# Mutations in a minibinder against RNA polymerase subunit sigma-24

The target is RNA polymerase subunit sigma-24 from Pseudonocardiaceae.

Target sequence: MKDKDAAFVEFVRAKHRHVRRTAFLLCGDWHLAEDLAQATLLKLYRSWSRAQRADSVDAYWRKVLVRTVIDHRRPMKRGEKPVAELPDLPDVEVEPGHGVDVQRALATLPPGQRAAVVLRYWEDQSVTQTAKLLKCSEGTVKSQCARGLAALRRELEGVPAKGGVA

Starting binder sequence: SKEKKKRREEFKKELKNILKLFKRYGDDPEIVKILTMMLKRLIKEKDISIEEAEEVFKELEEEFGDSAKEFMEEFKEFWKKIN

In silico complex, binder last:
């Protein structure tokens, strides 16, 4: 059995880029996403013994990240436009141009719709898992996803709606 | 003040934990980068000045030796790049 510190470093090596990418998809601002990912890793380290005893470390880090993003949802007041100034996407497995357009479109969604869509379709969480993460009903998840997908389709007008993007 | 001393003691306790990771894994540049980011976040959370952080690092040199000096140098270089 690996000690707590070794297990944490193994997690960081395997997952830190995924944590950062998911933060970016949830908040739409690369600089904020970096800060939220750092906060998530610090929180995970503080509670790593609890994380290791959880039924799923994978579910645990997502819970910590989602809580961190929700608690920080108030944007800075300096008139930032996260959609308009997206940086290059590190470790994102998408075609150039397509991934950037989708991520910009995601950033235009209301936070609840964005979170539901990201968790359901980028993080492959079930409706039930998403409801737990967002602390809402399954019905709310379904309605937020439906609204979010409709808004994404409108925002991505001119991009193939089927078969063109994975 | 008493609140400032409390935050400093909490910072020192958590910095020790980060230094243990650095001492053990500091040969991995990716881990060093993550640890400096975690330290940056910790400094923000505890409202610690860079001067106070340096004082705490010096206090920890007795326990961690050159690792404390090396990690402080890594962090100062990181800090310059983001400011």
């Amino acid at each position: 059995m690996k000690d707590k510190d070794a297990a944490f470093v193994e997690f960081v090596r395997a997952k830190h880029r995924h944590v950062r990418r998911t933060a970016f998809l949830l908040c739409g601002d690369w600089h904020l996403a970096e800060d939220l990912a750092q906060a998530t890793l610090l929180k995970l380290y503080r509670s790593w013994s609890r994380a290791q005893r959880a039924d799923s470390v994978d579910a645990y880090w997502r819970k910590v990240l989602v809580r961190t993003v929700i608690d920080h949802r108030r944007p800075m007041k300096r008139g930032e436009k996260p959609v308009a100034e997206l940086p290059d996407l590190p470790d994102v497995e998408v075609e150039p141009g397509h991934g950037v357009d989708v991520q910009r479109a995601l950033a235009t969604l209301p936070p609840g719709q964005r979170a539901a869509v990201v968790l359901r379709y980028w993080e492959d969480q079930s409706v039930t898992q998403t409801a737990k993460l967002l602390k809402c009903s399954e019905g709310t998840v379904k309605s937020q996803c439906a609204r979010g997908l409709a808004a994404l389709r409108r925002e991505l007008e001119g991009v193939p709606a089927k078969g063109g993007v994975a | 003040s008493k609140e400032k001393k409390k935050r400093r003691e909490e910072f020192k306790k958590e910095l020790k934990n980060i230094l243990k990771l650095f001492k053990r894994y500091g040969d991995d540049p990716e881990i060093v980068k993550i640890l400096t980011m975690m330290l940056k976040r910790l400094i923000k959370e505890k409202d610690i000045s860079i001067e106070e952080a340096e004082e705490v690092f010096k206090e920890l040199e007795e326990e961690f030796g050159d690792s404390a000096k090396e990690f402080m140098e890594e962090f100062k270089e990181f800090w310059k790049k983001i400011n």

All structures and effects here are computed, so each verdict rests on a prediction rather than an experiment.

## Met38→Tyr + Lys58→Glu

Met38→Tyr + Lys58→Glu is predicted to be strongly deleterious relative to the starting design. Met38, on binder helix 2, lies against target Phe8, Leu41, Leu42 and Tyr45, whereas tyrosine reaches only the last two. Binder Lys44 also loses its salt bridge to target Asp35. Position 58, on helix 3, makes no lasting contact in either form, so the likelier cause is a rigid ring fitting poorly where flexible methionine sat.

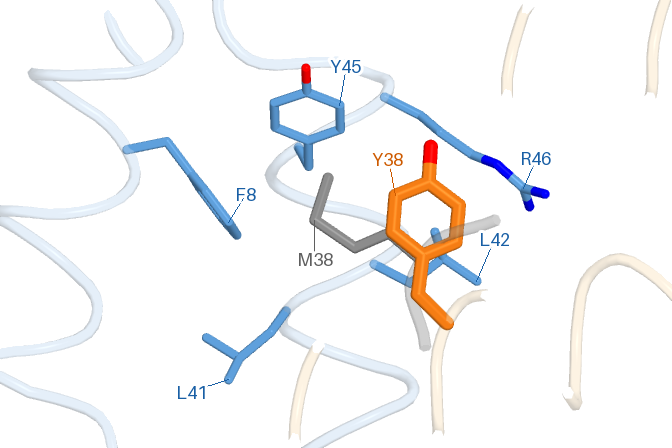
Met38→Tyr near target Phe8, Leu41, Leu42 and Tyr45, with the old side chain gray, the new one orange and target residues blue. In every panel, a dashed line is a polar contact in that particular model; some don't hold up in repeat predictions, and the text doesn't count them.

## Arg24→Trp + Glu45→Asp

Predicted affinity falls sharply with Arg24→Trp + Glu45→Asp. In the running best, Arg24 on helix 1 pairs with target Asp3, and Glu45 on helix 2 with target Arg46. Tryptophan removes the first charge, and aspartate shortens the reach of the second. The mutant cannot be placed reliably on the target, leaving each mutation's role unresolved.

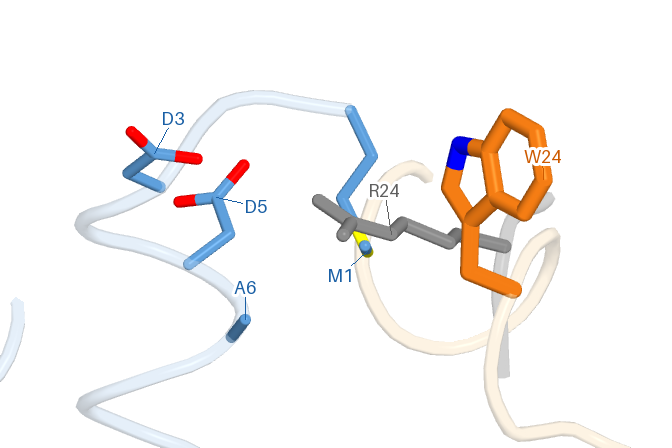
Arg24→Trp near target Asp3, Asp5 and Ala6.

## Arg24→Glu + Ile34→Thr

Arg24→Glu + Ile34→Thr brings a large predicted loss. Glutamate puts a negative charge where arginine paired with target Asp3, and threonine adds a hydroxyl where Ile34, on helix 2, covered target Val12 and His16. Charge repulsion and a more polar packing surface are both plausible causes, but the mutant's binding geometry is too uncertain to confirm either.

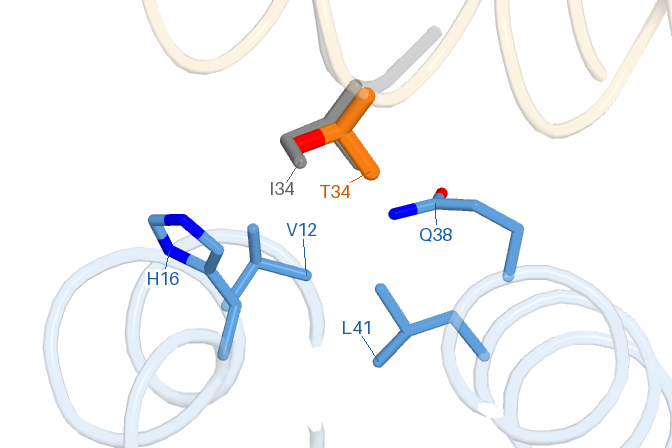
Ile34→Thr beside target Val12, His16, Gln38 and Leu41.

## Glu14→Phe + Leu42→Ser

The Glu14→Phe + Leu42→Ser mutant is predicted to weaken binding. On helix 1, position 14 trades a salt bridge with target Arg46 for packing against target Leu42 and Tyr45. On helix 2, serine gives up the binder leucine's contact with target Leu42 and only grazes Arg46. The new ring apparently does not make up for what the two mutations remove.

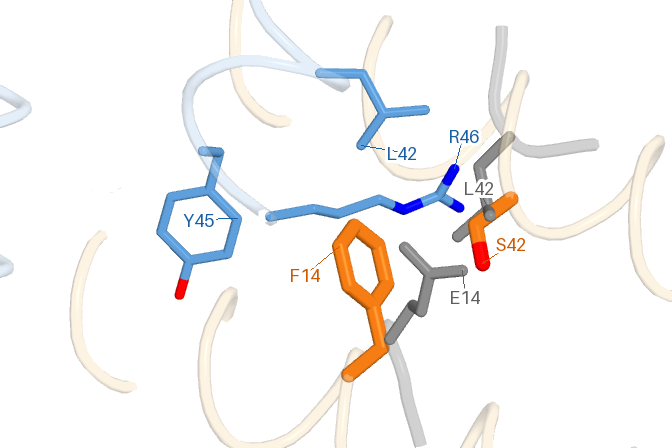
Glu14→Phe + Leu42→Ser with target Leu42, Tyr45 and Arg46.

## Asn17→Leu + Met37→Glu

Asn17→Leu + Met37→Glu is predicted to be deleterious. Position 17, on helix 1, touches target Tyr45 before and after. Met37, on helix 2, rests against target Glu34 and Gln38; glutamate keeps the Gln38 contact but brings its negative charge close to Glu34. That repulsion is a likely cause, although it is not tested alone. The starting design remains the running best.

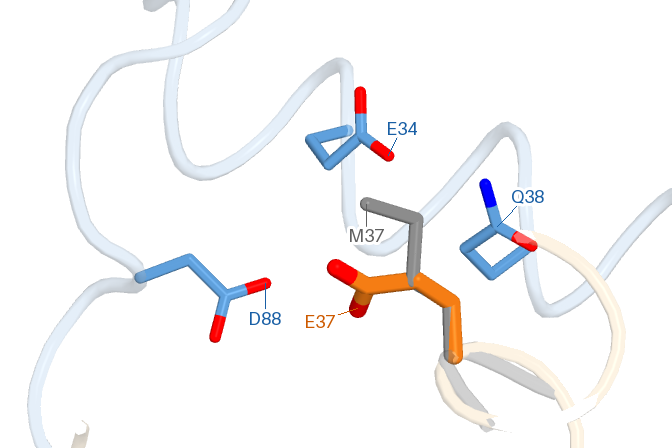
Met37→Glu near target Glu34 and Gln38, with the old binder overlaid on the new pose.

## Tyr25→Phe + Arg41→Tyr

Predicted affinity rises with Tyr25→Phe + Arg41→Tyr. On helix 1, Tyr25 touches only target Val9, while phenylalanine also reaches Asp5 and Ala6. On helix 2, Tyr41 keeps arginine's packing against target Gln38, Ala39 and Leu42. It gives up the salt bridge to target Asp35, but binder Lys40 forms one there. Binder Met38 loses contact with target Tyr45.

Both rings plausibly suit these partly nonpolar helical surfaces, though neither can be credited separately. Both mutations are carried forward.

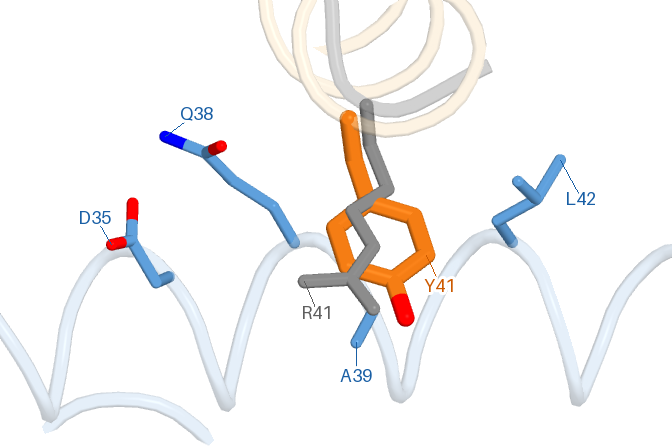
Arg41→Tyr beside target Asp35, Gln38, Ala39 and Leu42.

## Glu14→Asp + Asn17→Gly

Glu14→Asp + Asn17→Gly is predicted to be beneficial. The shorter Asp14 retains the salt bridge to target Arg46 without glutamate's packing against it, and Gly17 scarcely reaches target Tyr45, on which asparagine rested. Binder Glu30 and Ile34 also lose packing against target His16 and Leu41, respectively. These reduced contacts do not explain the gain. Both mutations join the running best.

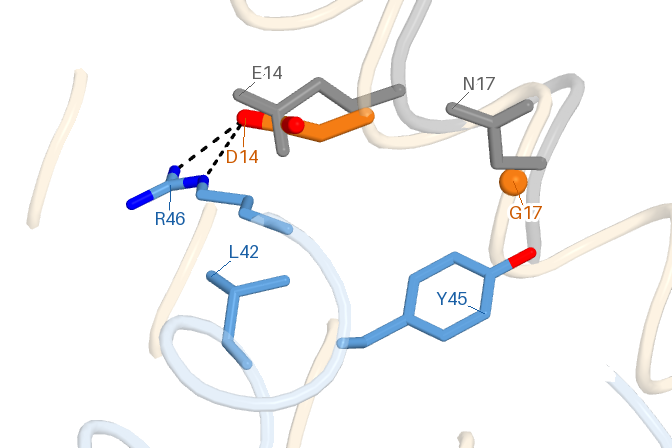
Glu14→Asp + Asn17→Gly with target Leu42, Tyr45 and Arg46.

## Lys44→Arg + Glu45→Leu

Lys44→Arg + Glu45→Leu is predicted to weaken binding greatly. Arg44, on helix 2, preserves the salt bridge to target Asp35 and adds a hydrogen bond to target His31. Leu45 loses the pairing with target Arg46 and finds no stable partner. Binder Met38 also comes away from target Phe8 and Leu41, which suggests that disturbed central packing contributes to the loss.

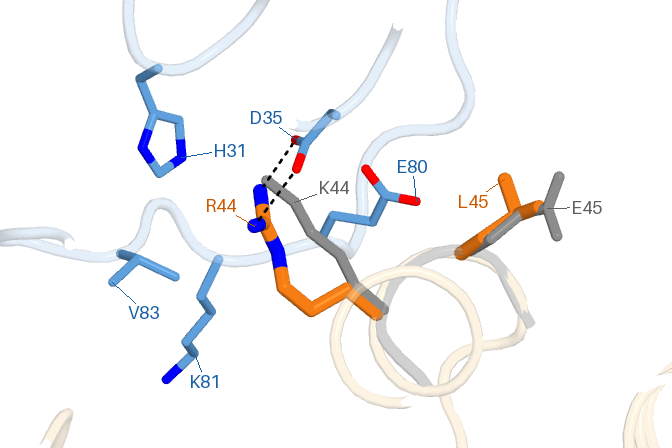
Lys44→Arg + Glu45→Leu near target His31 and Asp35, with the old binder overlaid on the new pose.

## Ile31→Lys + Tyr41→His

With Ile31→Lys + Tyr41→His, predicted affinity drops steeply. In the running best, Ile31 on helix 2 lies against target Val9 and Arg13, and Tyr41 covers target Ala39 and Leu42. Lysine would bring a positive charge beside Arg13, and histidine offers a smaller, more polar ring. Either could be harmful, but no dependable bound arrangement emerges to show which.

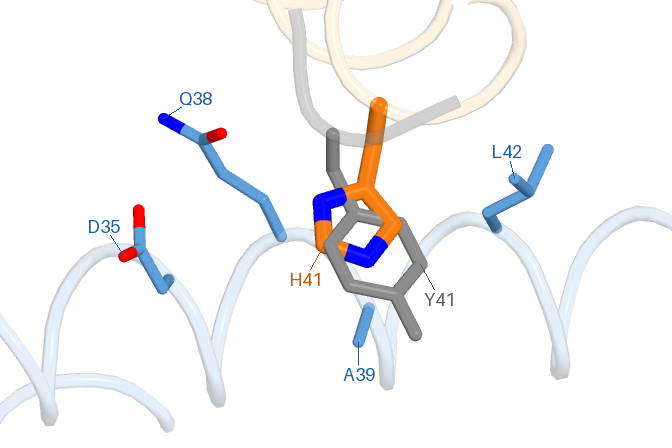
Tyr41→His beside target Asp35, Gln38, Ala39 and Leu42.

## Ile34→Val + Glu45→Ser

Ile34→Val + Glu45→Ser is predicted to be neutral and is not kept. Valine maintains contact with target Val12 and His16, and binder Ile31 now touches Val12 too. Ser45 loses the salt bridge to target Arg46, while binder Met38 loses target Phe8. Unless other changes compensate, that salt bridge seems dispensable, so its removal alone is unlikely to explain the Lys44→Arg + Glu45→Leu result.

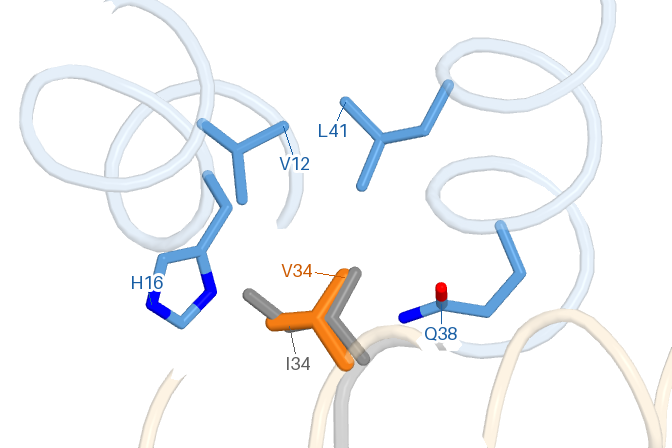
Ile34→Val with target Val12, His16, Gln38 and Leu41.

## Lys23→Arg + Ile34→Val

Lys23→Arg + Ile34→Val leaves predicted affinity about the same. Position 23, on helix 1, has no persistent target contact with either side chain. Val34 again holds target Val12 and His16, and binder Ile31 again gains Val12, perhaps making up for the missing methyl group. The running best is unchanged.

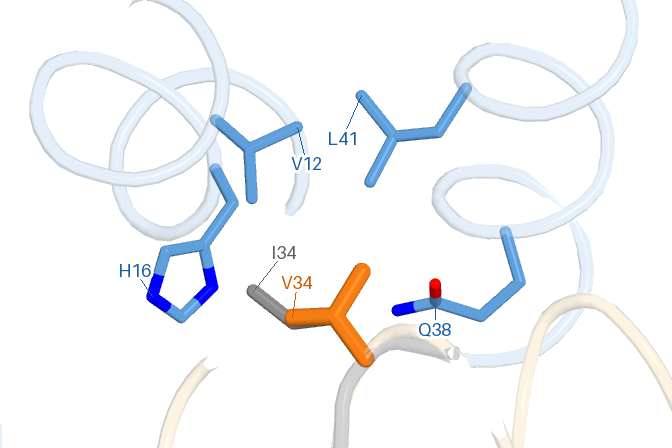
Ile34→Val near target Val12 and His16, with the old binder overlaid on the new pose.

## Ile50→Leu + Ser67→Ala

The predicted effect of Ile50→Leu + Ser67→Ala is neutral. Position 50 on helix 3 and position 67 on helix 4 form no lasting target contacts before or after, which probably explains why these conservative mutations matter little. Neither is retained.

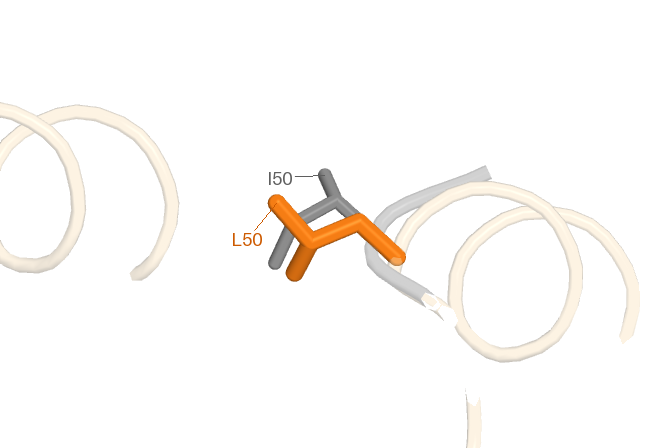
Ile50→Leu, with no target residue near enough to be drawn.

## Leu21→Val + Ile34→Leu

Leu21→Val + Ile34→Leu produces a large predicted loss. Leu21, on helix 1, spans target Asp5, Phe8 and Tyr45, but the shorter valine no longer reaches Phe8. Leu34 keeps isoleucine's target partners, Val12 and His16. Reduced reach at position 21 may be responsible, although altered branching at 34 could also matter. Keeping both residues hydrophobic is evidently not enough.

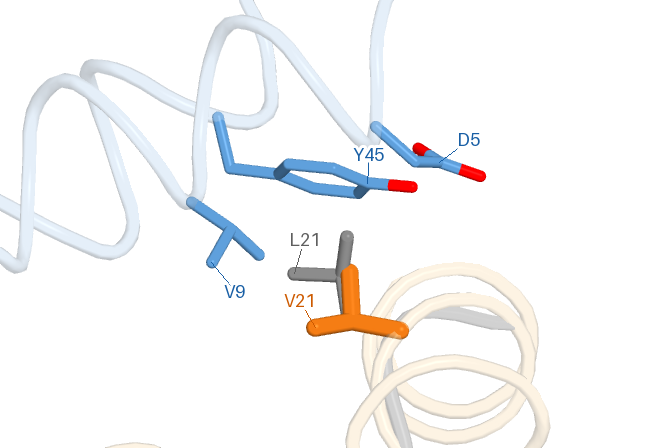
Leu21→Val near target Asp5, Val9 and Tyr45, with the old binder overlaid on the new pose.

## Glu30→Leu + Lys40→Arg

Predicted binding is essentially unchanged by Glu30→Leu + Lys40→Arg, both on helix 2. Leu30 exchanges a salt bridge with target Arg17 for packing against target Arg13 and His16, while binder Ile31 loses Arg13. Arg40 keeps the pairing with target Asp35 and adds contact with target Leu86. The gains and losses may cancel, and the mutant is not carried forward.

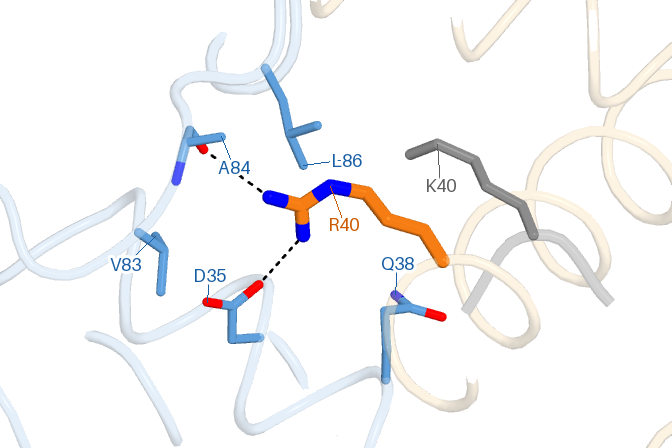
Lys40→Arg beside target Asp35, Gln38 and Leu86.

## Ile31→Tyr + Tyr41→Trp

Ile31→Tyr + Tyr41→Trp is predicted to be highly deleterious. Both mutations enlarge side chains already seated on the target, Ile31 against Val9 and Arg13, and Tyr41 against Ala39 and Leu42. Crowding at either site is a reasonable inference, but the mutant's placement is too uncertain to define new contacts.

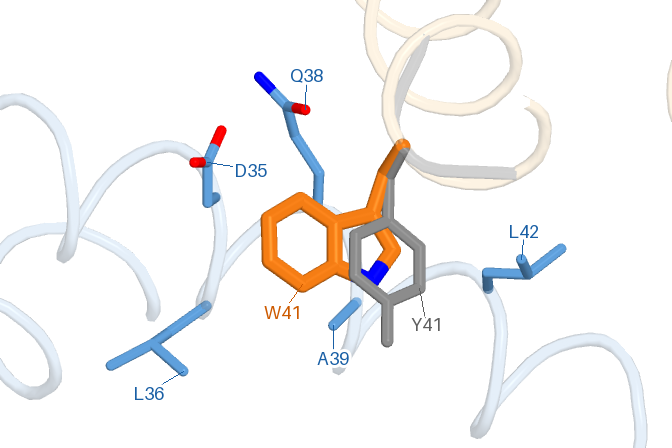
Tyr41→Trp near target Gln38, Ala39 and Leu42, with the mutant overlaid on the earlier design's pose.

## Phe25→His + Ile31→Asp

For Phe25→His + Ile31→Asp, predicted affinity falls far below that of the running best. Phe25 and Ile31 both cover target Val9, and polar replacements would probably erode this shared hydrophobic contact, even though aspartate could in principle pair with target Arg13. The mutant yields no trustworthy complex in which to check this.

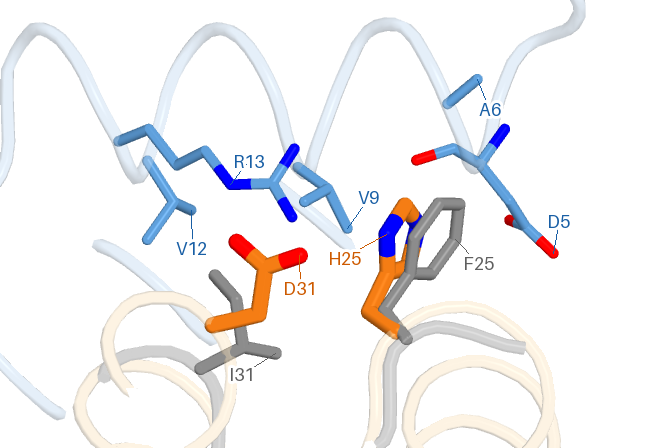
Phe25→His + Ile31→Asp near target Ala6, Val9 and Arg13, with the mutant overlaid on the earlier design's pose.

## Leu21→Tyr + Lys46→Leu

Leu21→Tyr + Lys46→Leu is predicted to weaken binding severely. Replacing Lys46, on helix 2, removes a positive charge near target Arg46, which might be expected to help. Tyrosine, however, may be too bulky for leucine's place among target Asp5, Phe8 and Tyr45. The bound geometry is unresolved, and the two effects cannot be separated.

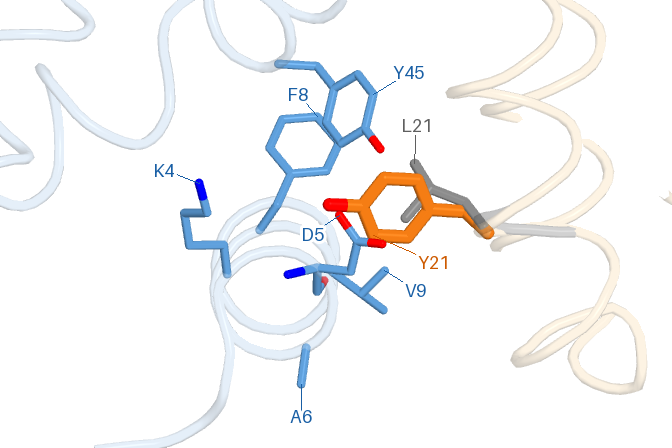
Leu21→Tyr near target Asp5, Phe8 and Tyr45, with the mutant overlaid on the earlier design's pose.

## The final design

The best design overall carries Glu14→Asp + Asn17→Gly + Tyr25→Phe + Arg41→Tyr. It is predicted to bind more strongly than the starting design, and its interface is modelled with confidence.

Final binder sequence: SKEKKKRREEFKKDLKGILKLFKRFGDDPEIVKILTMMLKYLIKEKDISIEEAEEVFKELEEEFGDSAKEFMEEFKEFWKKIN

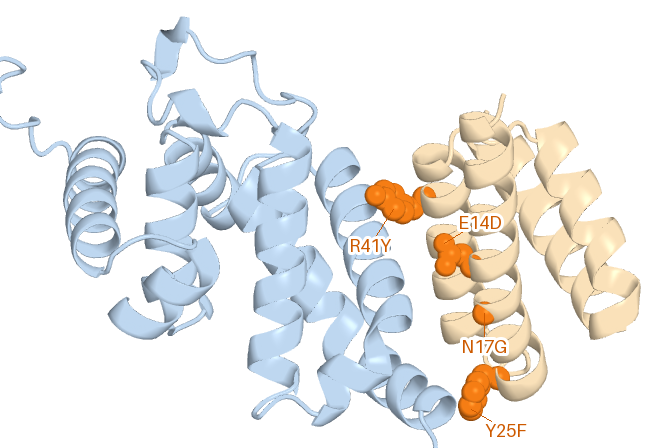
The whole final complex, with the target pale blue, the binder pale orange and side chains that differ from the start as orange spheres.

## What the predictions favor

The predictions favor a closely fitted nonpolar face on binder helices 1 and 2. Leu21 and flexible Met38 meet at target Phe8, with Leu21 extending to target Tyr45 and Met38 to target Leu41 and Leu42. Binder Phe25 and Ile31 cover target Val9, while isoleucine or valine at 34 suits target Val12 and His16. Binder Tyr41 and Leu42 share target Leu42, and uncharged Met37 lies against target Glu34 and Gln38.

Complementary charges surround this face. Binder Asp14, Asp28 and Glu30 pair with target Arg46, Arg13 and Arg17, respectively. Binder Arg24 meets target Asp3, and Lys40 and Lys44 meet target Asp35. The salt bridges from binder positions 30 and 45 appear replaceable, and position 17 can do without a side chain.

Because the mutations come in pairs, the changes to avoid are inferred. The predictions argue against histidine at binder position 25, charge at 31, threonine at 34, serine at 42, an acid at 37, and loss of the existing charge at 14 or 24. Shape appears to matter too: they favor keeping leucine at 21, tyrosine over histidine or tryptophan at 41, and bulky rings out of positions 31 and 38.